User: My target is phosphoribosylformylglycinamidine synthase from Streptosporangiaceae: MLIQLTMRKAHGLPMPGSPVDGIRIMALLPSRWHKDLTQATGDIVIRVRTDESTTTAQVRAVVTEILTNPEVDNWELVTCRTLLAKNHEEDAAEGGNQ

My starting binder is this nanobody: QVQLVESGGGLVQAGGSLRLSCAASGFTGSIEESGWYRQAPGKQRELVAAILSDGRTVYADFVEGRFTISRGNAKNTVYLQMNSLSVEDTAVYYCATAIKPRGQPPEGYWGQGTQVTVSS

Co-folded model of the target and the binder:
């Protein structure tokens, strides 16, 4: 399952984000997930590919916990969205279950 | 004042190798996370490789084992060894580094970039 994570600097922080924060977040994600950092300036965008047993809700929970880490807690998860698979895109309207 | 200076770029034939260097200066303290990014014309800047403060490395899928990121602790320098280069590797390569000044939180910096051009 392919999921896109969008993270944004928390409100009230006046500084631009560090260019390496995307790297820090990728390093904290589970090693079993395939990860690609697709945007590292401004918002951080990471695409993750998980196995079929992992739900979008589980991905959101893992990422939310990671962003409590003081090294990256100035970032907030804005969206956690399932991307359409090539053969099932019209049938997969929601990002998964609870 | 912190400076990151990339070097080692240039013109190379396909199948060739280059070693990029990123030298950090103008601070007291330590280099933490570092990475190499690249940007080809009309494309977004993308991660190539990263090295974490604990030494773990991360590579983009397109690297396919051809590149190696490393750190020279004595010189505050980060390297990217690039082997088996192809024309698709042509881009400006940027280093990015988190630097933690003593007694201060870490901050991230970009270098100005070095051109790598791979000819067939």
């Amino acid at each position: 399952m392919l999921i896109q994570l969008t993270m944004r600097k928390a409100h009230g922080l006046p500084m631009p984000g560090s260019p390496v924060d995307g790297i820090r977040i990728m390093a904290l994600l589970p090693s079993r997930w395939h990860k690609d950092l697709t945007q590292a300036t401004g918002d951080i965008v990471i695409r993750v590919r998980t196995d079929e047993s992992t739900t979008t809700a589980q991905v959101r929970a893992v990422v939310t916990e990671i962003l409590t880490n003081p090294e990256v807690d100035n970032w907030e998860l804005v969206t956690c969205r399932t991307l359409l698979a090539k053969n099932h895109e019209e049938d997969a309207a929601e990002g998964g279950n609870q | 004042q912190v400076q990151l200076v990339e070097s080692g770029g240039g013109l190379v034939q396909a199948g060739g190798s280059l070693r990029l260097s990123c030298a950090a200066s103008g601070f007291t303290g330590s280099i933490e996370e570092s990475g190499w990014y690249r940007q080809a014309p009309g494309k977004q800047r993308e991660l190539v490789a990263a090295i974490l403060s604990d030494g773990r490395t991360v590579y983009a899928d397109f690297v396919e084992g051809r590149f190696t990121i490393s750190r020279g602790n004595a010189k505050n320098t980060v390297y990217l060894q690039m082997n088996s280069l192809s024309v698709e590797d042509t881009a400006v390569y940027y280093c990015a580094t988190a630097i933690k000044p003593r007694g201060q939180p870490p901050e991230g910096y970009w270098g100005q970039g070095t051109q790598v051009t791979v000819s067939s």

How does it sit on the target?

Advisor: The complexes described here are modeled, so every contact and binding outcome is a prediction, not a measurement. Numbering is sequential along each chain, with no antibody scheme.

The binder's framework residues Tyr37 and Leu47 join Ala50 of CDR2 around target Ile23, while its Ala96 and Trp110 rest on target Pro19. CDR2 also reaches target Met26 and Ala27. In CDR1, Glu32 and Glu33 both form salt bridges with target Arg24.

User: Is the binder edit Glu33Arg neutral as far as binding goes?

Advisor: No, it's predicted to be detrimental. Glu33 lies against target Arg24 and pairs with its charge, whereas the variant has no reliable placement. Arginine plausibly turns that attraction into repulsion. The starting design remains the parent sequence, the one each edit is made on.

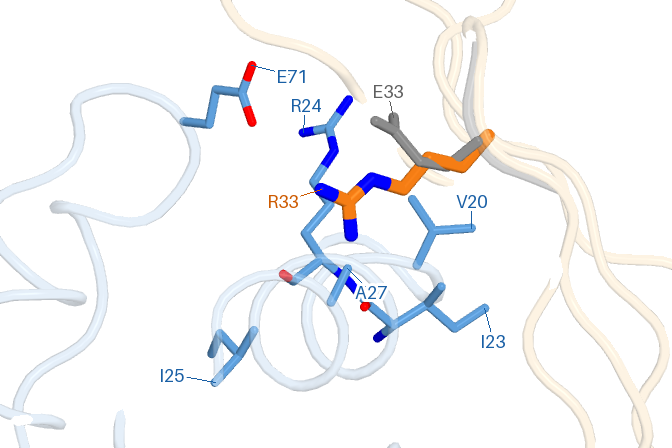
Glu33Arg on the parent's pose, with the old side chain gray, the new one orange and target residues, including Arg24 and Glu71, blue. In every panel, a dashed line is a polar contact in that particular model; the text follows the consensus of the predictions, so the two can differ.

User: What is the expected binding outcome of Glu32Asp?

Advisor: Probably unchanged binding, so the parent sequence stays. The shorter aspartate loses the salt bridge to target Arg24 and finds no lasting partner. That bridge seems dispensable here, perhaps because binder Glu33 can pair with the same arginine.

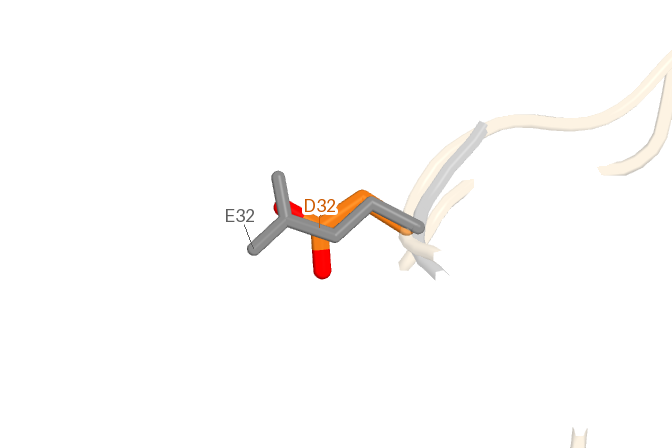
Glu32Asp on the variant's pose, with no target residue near enough to draw.

User: Gain, loss or no change from Glu33Trp?

Advisor: A predicted loss. The edit removes a salt bridge to target Arg24, and no convincing complex emerges. The large indole may not fit against the target helix.

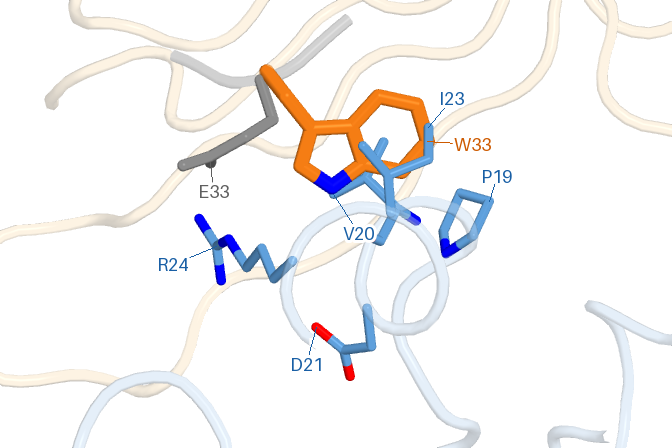
Glu33Trp overlaid on the parent's pose, near target Val20, Ile23 and Arg24.

User: If the binder carried Thr97Tyr, would its binding get stronger?

Advisor: No, it's expected to weaken instead. Thr97 in CDR3 only grazes target Val20, and with tyrosine the binder's position becomes uncertain. So light a contact doesn't explain the loss, though the ring might disturb the loop.

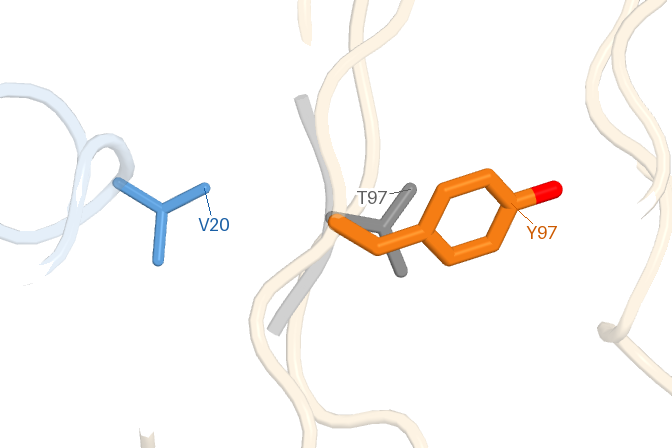
Thr97Tyr overlaid on the parent's pose, beside target Val20.

User: Before I put Glu32Lys on the order sheet, does it hurt binding?

Advisor: No, it's predicted to be essentially neutral, and it isn't carried forward. Lysine gives up the bridge to target Arg24 and makes no persistent contact. Even a reversed charge is tolerated here, at least with binder Glu33 next door.

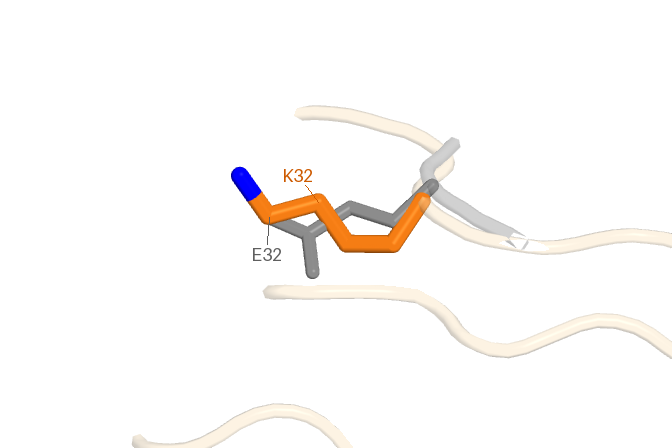
Glu32Lys on the variant's pose, with no target residue in drawing range.

User: Does the Glu33Ile variant show enhanced affinity over the parent sequence?

Advisor: Yes, predicted affinity is enhanced. Position 33 trades its bridge to target Arg24 for packing on target Ile23, and no longer holds a negative charge near target Glu71. Binder Asp61 also gains contact with target Asp36. Given how arginine and tryptophan fare, a medium-sized hydrophobic side chain seems to suit this spot. Glu33Ile joins the parent sequence.

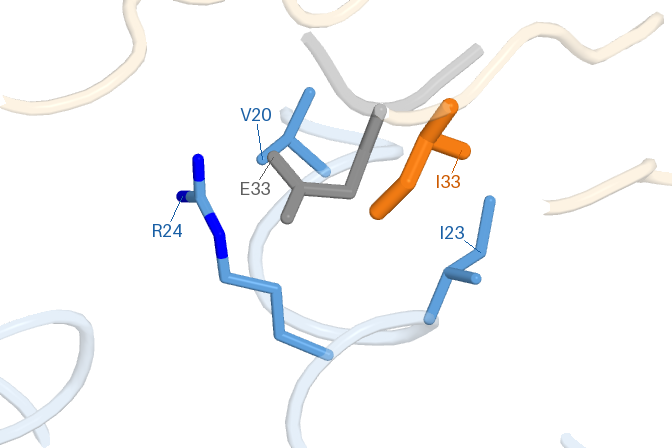
Glu33Ile with target Val20, Ile23 and Arg24.

User: Is Ala50Met a neutral change for binding?

Advisor: No, it's predicted to be severely detrimental. Ala50 sits directly against target Ile23, and with methionine there is no dependable binding arrangement. The space probably fits a methyl group and little more.

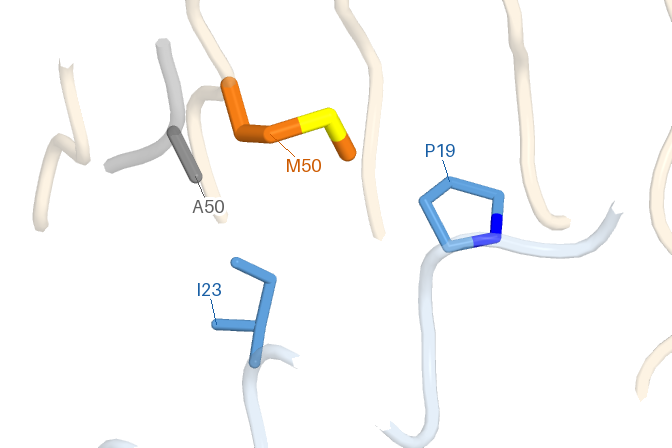
Ala50Met with target Pro19 and Ile23.

User: What outcome is expected from Ile33Thr in this round?

Advisor: Probably diminished binding, so isoleucine stays. Threonine still meets target Ile23 and adds target Val20, while binder Asp61 loses its packing on target Asp36. A hydroxyl likely suits this nonpolar patch less well, even though the side chain touches more neighbors.

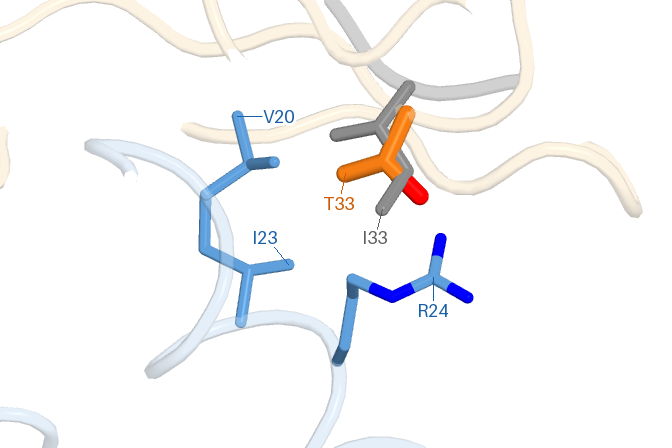
Ile33Thr with target Val20, Ile23 and Arg24.

User: Gain, loss or no change from Glu32Arg?

Advisor: A large predicted loss. Glu32 bridges to target Arg24 while lying near target Glu71, and the arginine variant can't be placed with confidence. Lysine is tolerated alongside binder Glu33, but this parent sequence has Ile33, so the remaining acid may matter more. The different side chain could also contribute.

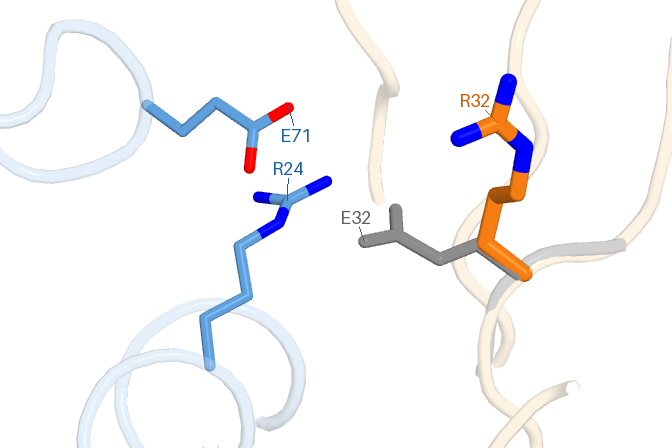
Glu32Arg overlaid on the parent's pose, with target Arg24 and Glu71.

User: If the binder carried Tyr59His, would it bind more strongly?

Advisor: No, computed binding stays about the same, and tyrosine is retained. Tyr59 in CDR2 merely brushes target Asp36, and histidine makes no consistent contact, so little seems to be at stake.

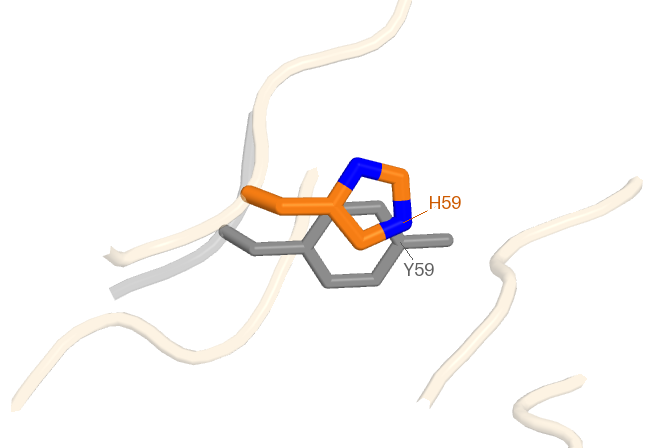
Tyr59His, with no target residue close enough to show.

User: Before I order Leu52Ala, does it hurt binding?

Advisor: Yes, predicted binding suffers badly. Leu52 in CDR2 only skims target Ile23 and Ala27 in this parent sequence, yet alanine leaves no trustworthy pose. Those contacts don't account for so large a drop. Leucine may support the neighboring binder side chains.

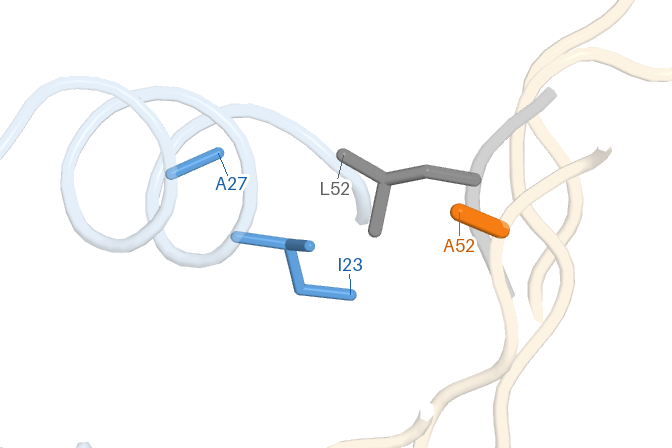
Leu52Ala with target Ile23 and Ala27.

User: Does Val58Ile enhance affinity over the parent sequence?

Advisor: Yes, modeled affinity is enhanced. Valine in CDR2 hardly reaches target Met26, while isoleucine packs against it, presumably because the extra carbon closes a small gap. Binder Tyr37 loses its contact with target Ala40, but the edit still comes out ahead and joins Glu33Ile in the parent sequence.

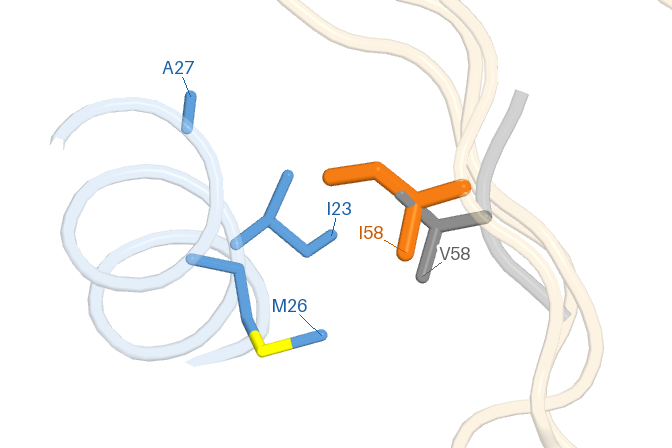
Val58Ile with target Ile23, Met26 and Ala27.

User: Is Ala98Met neutral as far as binding goes?

Advisor: No, it's predicted to be detrimental. Ala98 in CDR3 rests on target Val20. Methionine keeps that contact and extends to target Arg24, and binder Glu32 no longer sits near the like charge of target Glu71. These changes look harmless and leave the loss unexplained.

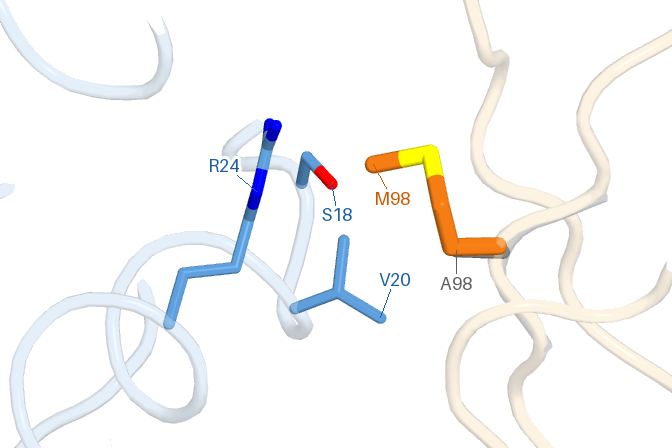
Ala98Met with target Ser18, Val20 and Arg24.

User: What is the expected binding outcome of Ala96Trp?

Advisor: Probably greatly diminished binding. Ala96 in CDR3 touches target Pro19. Tryptophan also reaches target Val20 and Ile23, but the binder shifts. Although CDR2 gains packing, hydrogen bonds are lost between binder Tyr37 and the target Pro19 backbone, and between binder Asp61 and target Asp36. The ring appears to wedge the partners out of register.

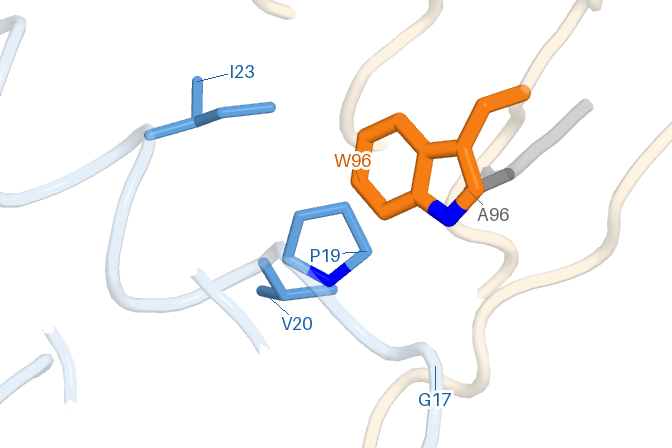
Ala96Trp with target Gly17, Pro19, Val20 and Ile23.

User: Gain, loss or no change from Gly108Met?

Advisor: A large loss is predicted. Gly108 in CDR3 has no stable target contact, whereas methionine lands on target Pro19. Binder Ala96 loses its packing on that proline, and binder Tyr37 loses its hydrogen bond to it. Methionine seems to displace better partners, and added CDR2 contacts don't compensate.

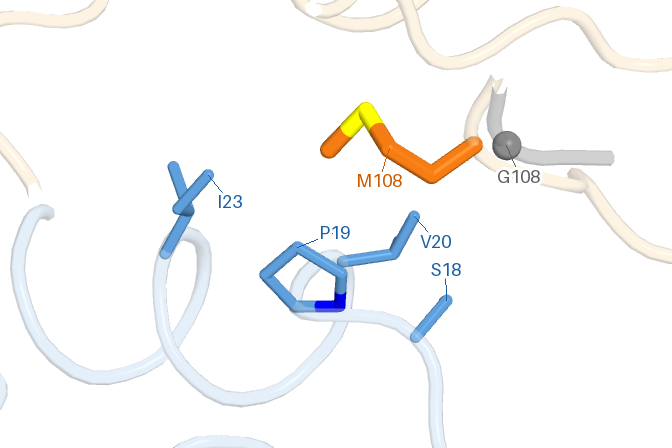
Gly108Met on the variant's pose, with target Ser18, Pro19, Val20 and Ile23.

User: If the binder carried Pro106Glu, would its binding get stronger?

Advisor: Yes, it's predicted to get much stronger. Pro106 in CDR3 scarcely meets target Arg24, but glutamate forms a salt bridge with it. Binder Glu32 gives up its own bridge and its closeness to target Glu71, so position 106 may be a better place from which to pair with the arginine.

In the framework, Arg45 gains a backbone-to-backbone hydrogen bond with target Ala40 and packs on target Thr41, while binder Tyr37 trades packing on target Pro19 for Ala40. The edit is kept.

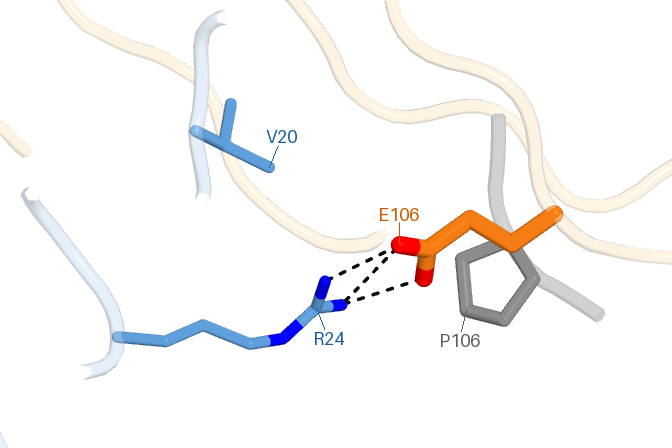
Pro106Glu with target Val20 and Arg24.

User: Which design is best overall?

Advisor: The one combining Glu33Ile, Val58Ile and Pro106Glu, which has a confidently modeled interface and is predicted to bind far better than the start. Its sequence is: QVQLVESGGGLVQAGGSLRLSCAASGFTGSIEISGWYRQAPGKQRELVAAILSDGRTIYADFVEGRFTISRGNAKNTVYLQMNSLSVEDTAVYYCATAIKPRGQPEEGYWGQGTQVTVSS

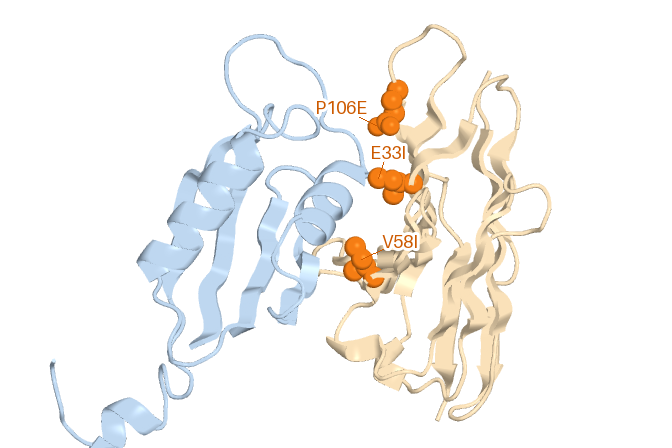
The whole final complex, with the target pale blue, the binder pale orange and the side chains changed from the start as orange spheres.

User: What does this target want from a binder?

Advisor: The predictions favor a closely fitted hydrophobic surface over target Pro19, Val20, Ile23, Met26 and Ala27. On the binder, that means isoleucine at 33 and 58, small alanines at 50, 96 and 98, and keeping Leu52 and Gly108. They also favor an acid for target Arg24, best supplied here by binder Glu106.

The framework carries much of the rest. Binder Tyr37 hydrogen-bonds to the backbone of target Pro19, binder Trp110 packs on that proline, and binder Arg45 and Leu47 pair their backbones with target Ala40 and Leu37, respectively.

The predictions argue against bulky side chains at binder positions 50, 96, 97, 98 and 108, against charged, polar or oversized ones at 33, and against arginine at 32 when no other acid meets target Arg24. Extra contacts are a poor trade when they cost the hydrogen bond to target Pro19.